Q: The target is an ATP-binding protein from Bacillota, or possibly one domain of it: MQRGDIILDILEVIKNGESNTVEFKSWIKTPHFKEMIDLLVKEAVGFANTKGGRIFAGVEDNGEITGCNSFDTQNIIESIYDKTIPKLFTEIEIVQIQDKTILQITVEKSPNKISTSKGISYKRLGKNTKPDYPVEYSSNRIDGFKGDYSSKVIEPSIKKM

The starting design is this minibinder: MLSAAEEYEEQRRQIEKLIRRFARKLRRNGGNSPEVRKFRRFMVRIIRRNGMAEYLPELDELVAEQ

A: All the structures and binding changes that follow are computed, not measured.

Q: The first trial is G31->A, in a binder loop where the glycine makes no lasting contact with the target. Could it cost the binder some of its grip?

A: No, the predicted grip stays about as before. Alanine makes no lasting contact either, which probably explains the indifference. Elsewhere, the binder's R24 loses its salt bridge to target E91, and its R28 approaches the like-charged target R3. The starting design remains the incumbent, the best so far.

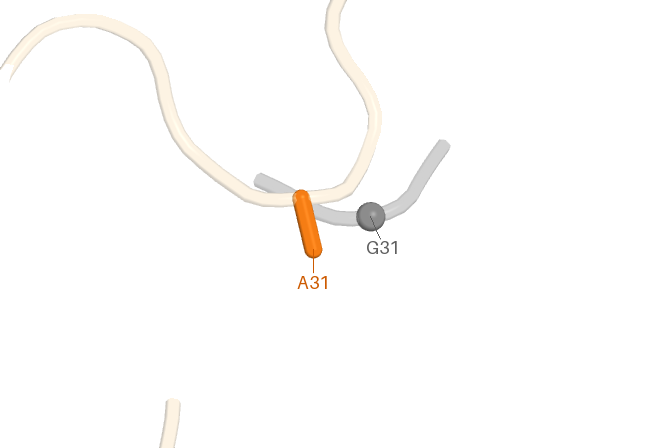
G31->A is shown with no target residue near enough to draw; in the close-ups, old side chains are gray, new ones orange and target residues blue. These views use one predicted model apiece and draw its polar contacts as dashes; only those that persist from model to model count as bonds in the text.

Q: K38 in the binder's second helix forms a salt bridge with target D72 and rests against Q74. Tell me if K38->R compromises binding.

A: It doesn't; it strengthens predicted binding, and this variant becomes the incumbent. Arginine keeps the same partners, while the binder shifts and its Q14 and I46 come away from target F89. The broad guanidinium group may engage the aspartate better than lysine's amine does.

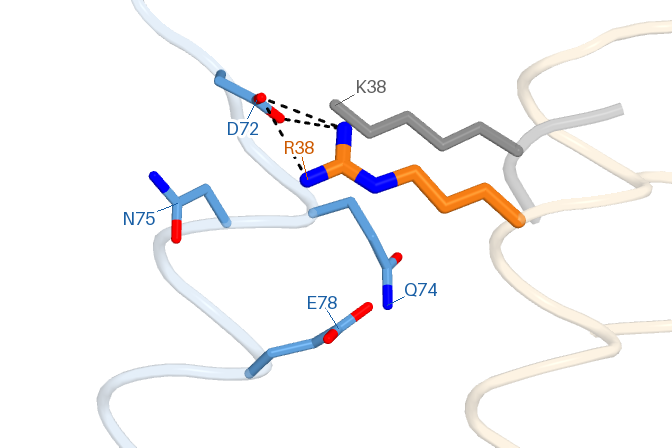
K38->R is shown near target D72, Q74, N75 and E78.

Q: Is R38->L, which puts leucine in place of that arginine beside target D72 and Q74, a favourable change?

A: No, it is predicted to be highly unfavourable, and the binder has no reliable placement on the target. Leucine cannot form a salt bridge, so the likely lesson is that D72 needs a positive partner.

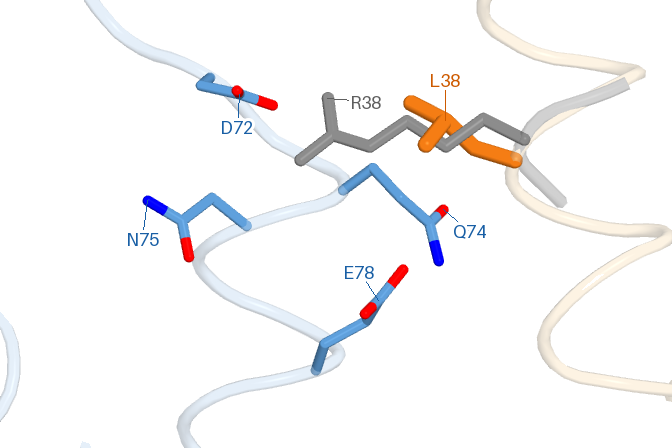
R38->L is shown near target D72, Q74, N75 and E78.

Q: The binder's F42, also in the second helix, lies against target I77, E78, Y81 and F89. Could F42->L weaken its grip?

A: Yes, the predicted grip loosens drastically, leaving no trustworthy arrangement of the complex. Leucine is hydrophobic too, but it is smaller and lacks a flat ring, so it probably cannot cover this partly aromatic patch.

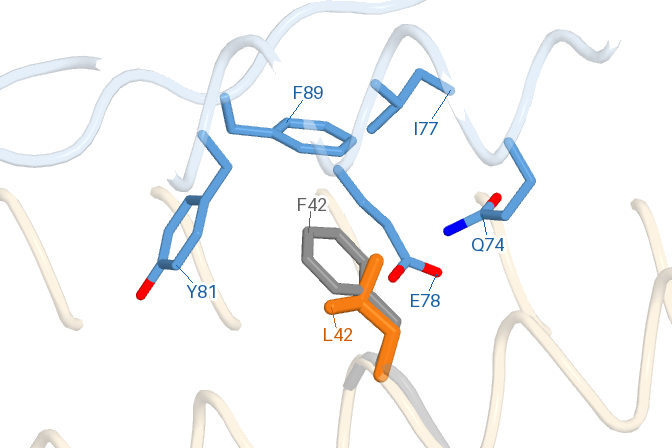
F42->L is shown with target I77, E78, Y81 and F89.

Q: Tell me if F42->K, a lysine facing that same patch, compromises binding.

A: Yes, predicted binding is severely compromised, and again the binder's position is uncertain. Lysine could in principle pair with target E78, but it would bring a charge into largely nonpolar surroundings. Taken with leucine, this suggests that the ring itself matters.

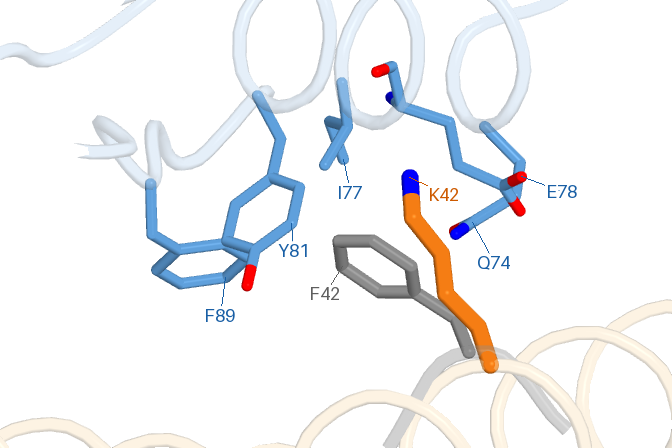
F42->K is shown with target I77, E78, Y81 and F89.

Q: In the first helix, the binder's E10 touches P111 in a target loop. Is E10->I favourable?

A: No, it is unfavourable in the prediction. Isoleucine still touches P111, and the binder shifts. A nonpolar side chain might seem a natural partner for proline, but it finds no additional contact, and the contacts alone don't explain the decline.

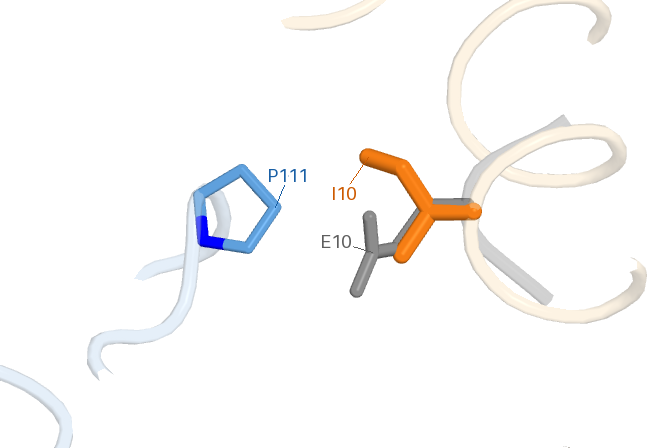
E10->I is shown beside target P111.

Q: Could E10->K, which reverses the charge next to target P111, cost the binder some grip?

A: Yes, the modelled grip loosens greatly, and no dependable placement emerges. One possibility is that lysine adds unwelcome positive charge near target K87, on a helix already carrying the binder's R13 and K17.

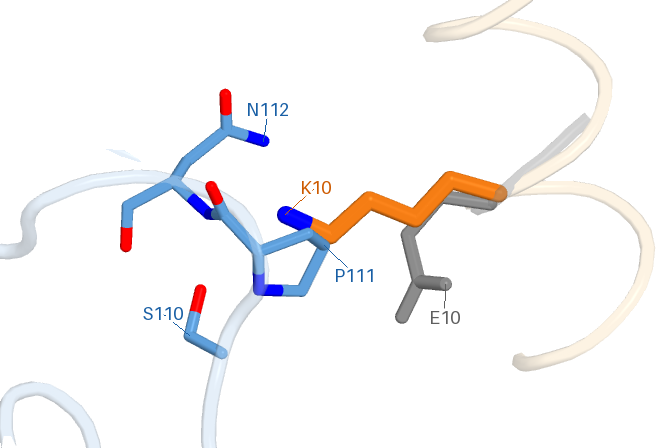
E10->K is shown near target S110, P111 and N112.

Q: L18 in the binder's first helix leans on target F89. Tell me if L18->M compromises binding.

A: It doesn't; predicted binding strengthens, giving a new incumbent that also keeps R38. Methionine touches both Y81 and F89 on the target. The binder shifts, its Q14 gains a hydrogen bond to the F89 backbone, and its K17 meets target E91. The longer, flexible side chain probably spans the aromatic rings more easily than branched leucine.

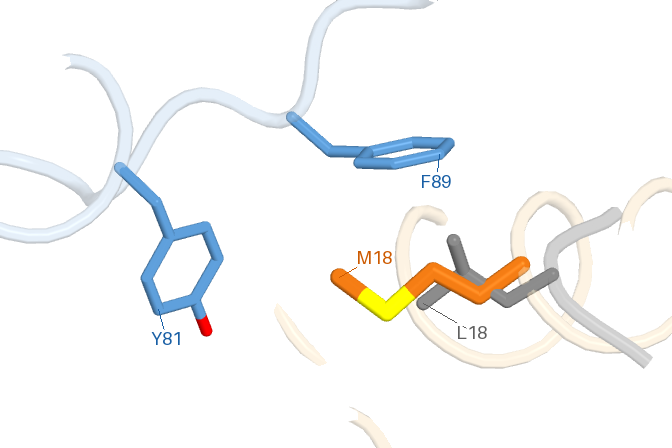
L18->M is shown with target Y81 and F89.

Q: Further along that helix, the binder's R24 makes a salt bridge with target E91. Is R24->N favourable?

A: No, it is computed to be unfavourable. Short, neutral asparagine has no lasting contact with the target. The binder's R21 settles against E91, but Q14 loses its backbone hydrogen bond and K17 no longer lies against target E91 and E108. These wider changes may matter too, since the same bridge vanished with little effect in the G31->A trial.

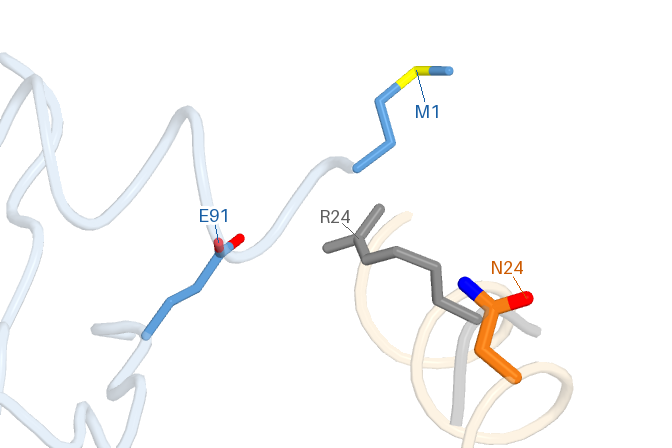
R24->N is shown with target E91 and M1.

Q: I46 in the binder's second helix rests on target Y81. Could I46->M loosen the grip?

A: Yes, the predicted grip loosens a great deal. Methionine still rests on Y81, so the contacts don't account for the drop. Perhaps this spot suits a compact, branched side chain better than a long, flexible one.

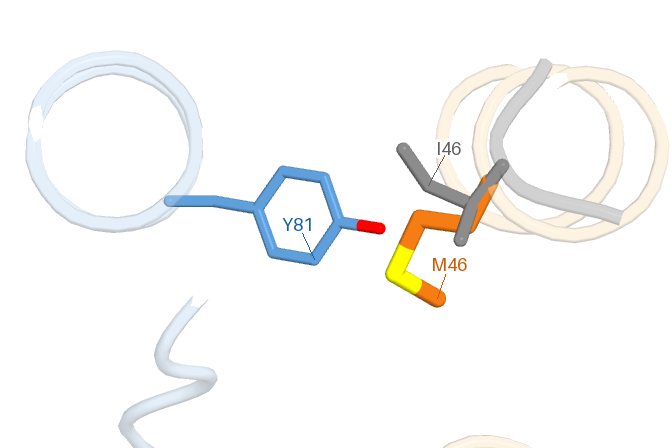
I46->M is shown beside target Y81.

Q: The binder's E10 still lies against target P111. Tell me if E10->S compromises binding.

A: Yes, binding is compromised in the prediction. Serine gives up P111 and forms a hydrogen bond with target N112 instead. That bond apparently doesn't make up for what the longer glutamate provides.

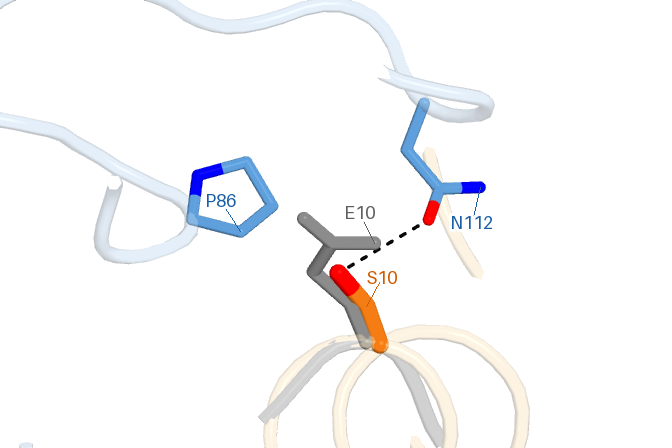
E10->S is shown with target P86 and N112.

Q: The binder's M18 lies across target Y81 and F89. Is M18->E a favourable replacement?

A: No, it is predicted to be very unfavourable. Glutamate touches F89 but not Y81. The binder's Q14 loses its backbone hydrogen bond and K17 leaves target F89 and E91, though R38 picks up target N75 and I46 regains F89. A carboxylate is costly to strip of water, and these aromatic rings probably offer little in return.

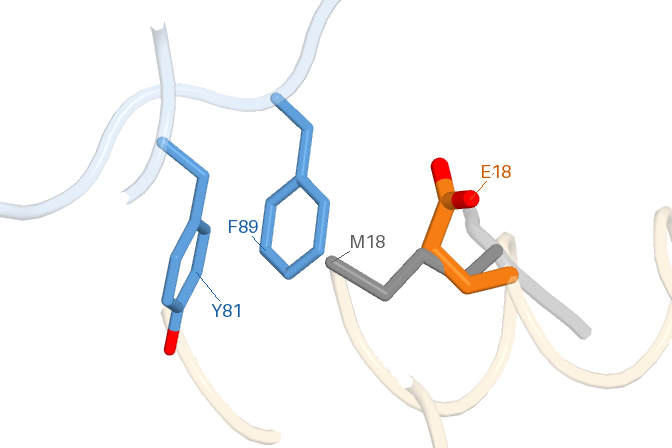
M18->E is shown with target Y81 and F89.

Q: E10->K comes up again, now on the incumbent carrying M18, where the glutamate still touches target P111. Could it cost this binder some grip?

A: Yes, the predicted grip is far looser, with no credible placement on the target. Lysine fares badly with either leucine or methionine at binder position 18, which suggests that the trouble is local to position 10.

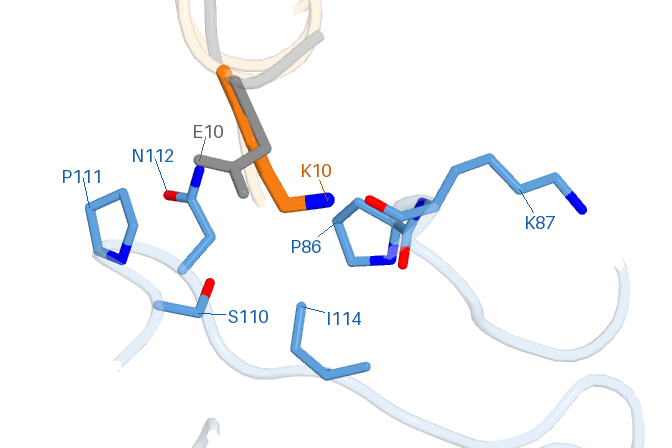
E10->K is shown near target P86, K87, P111 and N112.

Q: R45 in the binder's second helix forms salt bridges with target E78 and D82. Tell me if R45->K compromises binding.

A: Yes, modelled binding is compromised. Lysine keeps the charge but holds no lasting contact with the target. Arginine's extra reach and forked tip are probably what let it engage these acidic residues, echoing the preference at binder position 38.

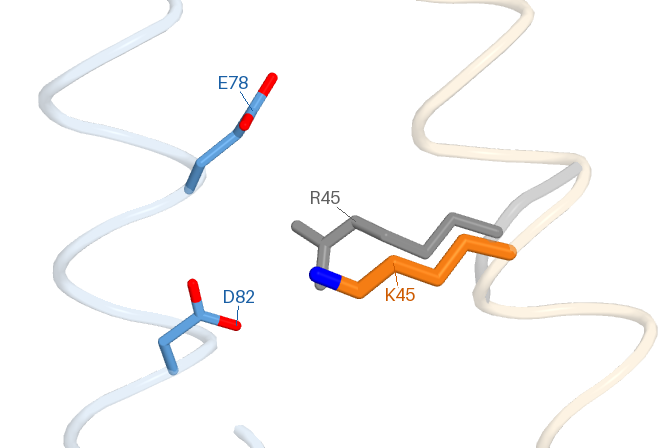
R45->K is shown with target E78 and D82.

Q: In the incumbent, R13 of the binder's first helix makes a salt bridge with target E108. Is R13->V favourable?

A: No, the prediction is unfavourable. Valine has no steady partner on the target. The binder's E10 gains a hydrogen bond to target N112, while its K17 slips off E91. Losing the bridge is a likely cause, and valine also tends to suit helices less well than arginine.

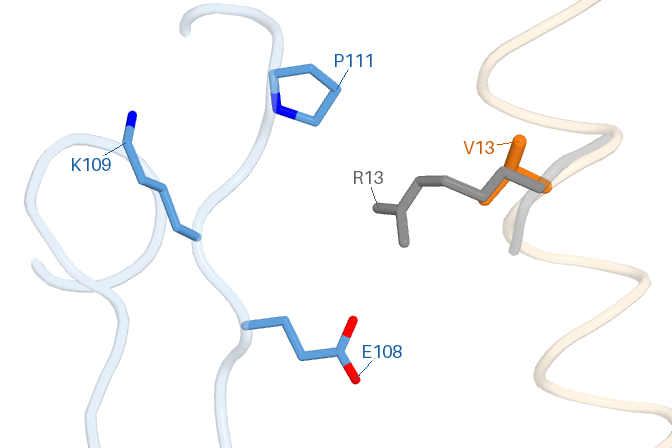
R13->V is shown with target E108, K109 and P111.

Q: Could E10->H, replacing the binder's glutamate against target P111 with histidine, cost some grip?

A: No, the predicted grip tightens greatly, and this becomes the incumbent, with R38 and M18 retained. Histidine lies against target P86 and forms a hydrogen bond to the K87 backbone. The binder's R13 now covers P111, while its K17 leaves E91. A mostly neutral ring that can both pack and hydrogen-bond seems to offer a combination that isoleucine, serine and lysine do not.

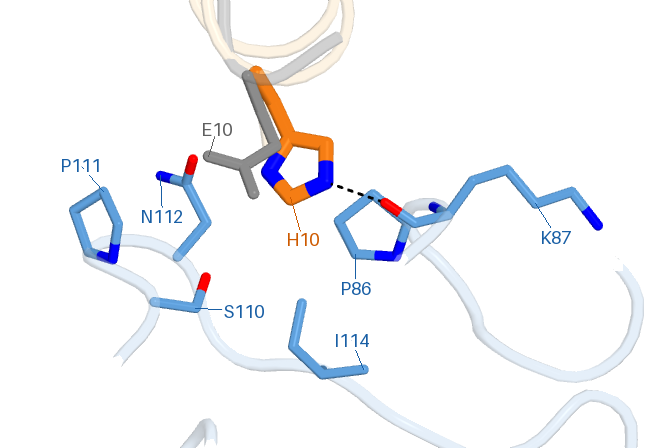
E10->H is shown with target P86, K87, P111 and N112.

Q: The binder's I46 still rests on target Y81. Tell me if I46->V compromises binding.

A: No, predicted binding is intact, about level with the incumbent, which therefore keeps its isoleucine. Valine also touches Y81, and the binder's F42 regains contact with target I77 and F89. Valine branches near the backbone just as isoleucine does, which may be why it is tolerated where methionine is not.

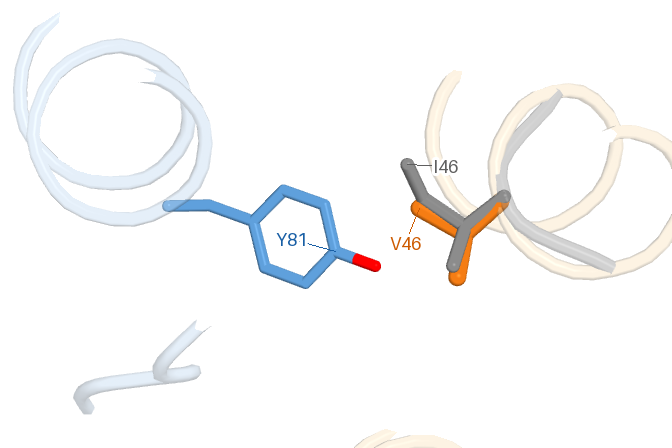
I46->V is shown beside target Y81.

Q: K17 in the binder's first helix lies against target F89 and E108, forming a salt bridge with the latter. Is K17->L favourable?

A: It is neutral in the prediction, neither favourable nor harmful, so the incumbent stands. The binder shifts, and leucine touches the same residues without the bridge. Lysine's hydrocarbon stem may matter more here than its charge, or leucine's packing may offset the loss.

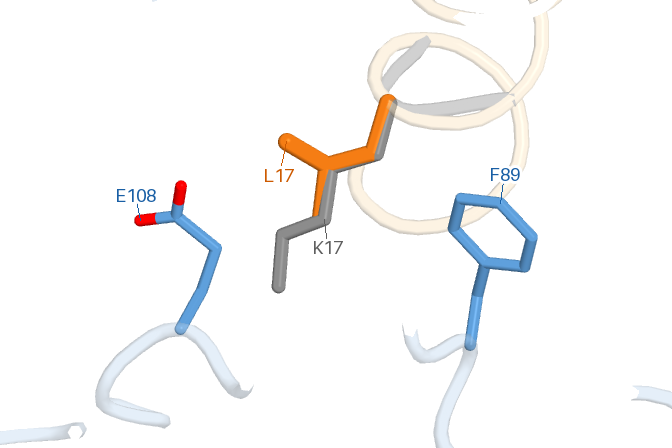
K17->L is shown with target F89 and E108.

Q: Could K17->F, a ring in place of that lysine against target F89 and E108, cost the binder some grip?

A: Yes, the computed grip loosens sharply, and K17 stays. Phenylalanine touches the same residues, but the binder shifts and its R21 loses a hydrogen bond to the target's I92 backbone and a salt bridge with E93. Since leucine is tolerated, the rigid bulk of the ring is a likelier cause than the missing charge.

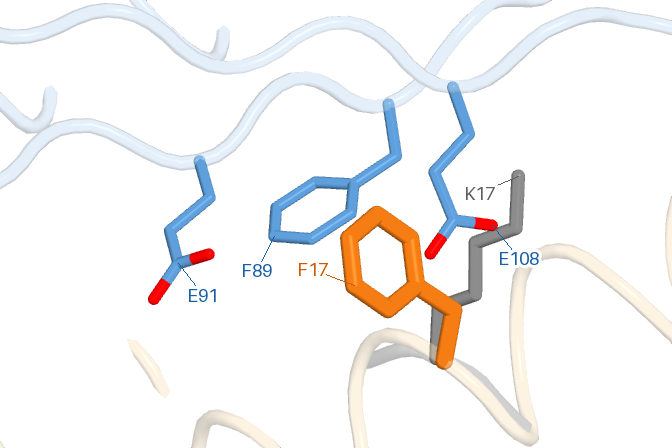
K17->F is shown with target F89, E91 and E108.

Q: Which design comes out best overall?

A: The one carrying K38->R, L18->M and E10->H. It is predicted to bind far better than the starting design, with a confidently modelled interface.

Its sequence is: MLSAAEEYEHQRRQIEKMIRRFARKLRRNGGNSPEVRRFRRFMVRIIRRNGMAEYLPELDELVAEQ

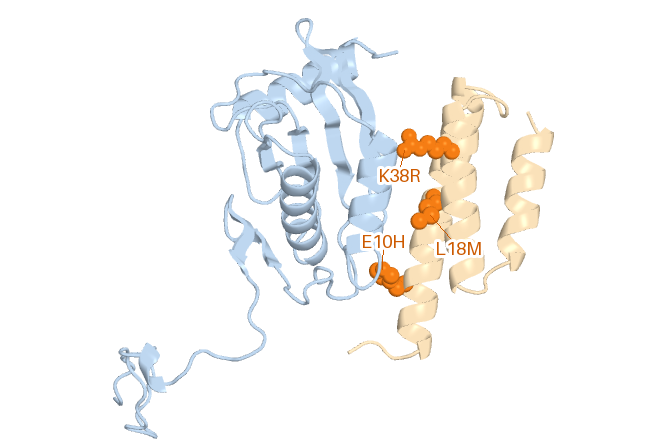
The whole final complex is shown with the target pale blue, the binder pale orange, and the side chains that differ from the start as orange spheres.

Q: What does this target want from a binder?

A: The predictions favour nonpolar cover for the target's Y81 and F89 patch: phenylalanine at binder position 42, methionine at 18, and isoleucine or valine at 46. Toward the target's P86 and K87 loop, they favour histidine at binder position 10.

Around that core, they favour arginines: binder R38 for target D72, R45 for E78, R24 for E91, and R13 near E108 and P111. Lysine does less well at 38 and 45. The binder's Q14 and R21 hydrogen-bond to the target's backbone at F89 and I92, though neither is tested by replacement. Binder position 17 accepts lysine or leucine, and loop position 31 glycine or alanine.

The predicted changes to avoid are losing the ring at 42, putting glutamate at 18 or lysine at 10, swapping those arginines for shorter uncharged residues, and placing phenylalanine at 17 or methionine at 46.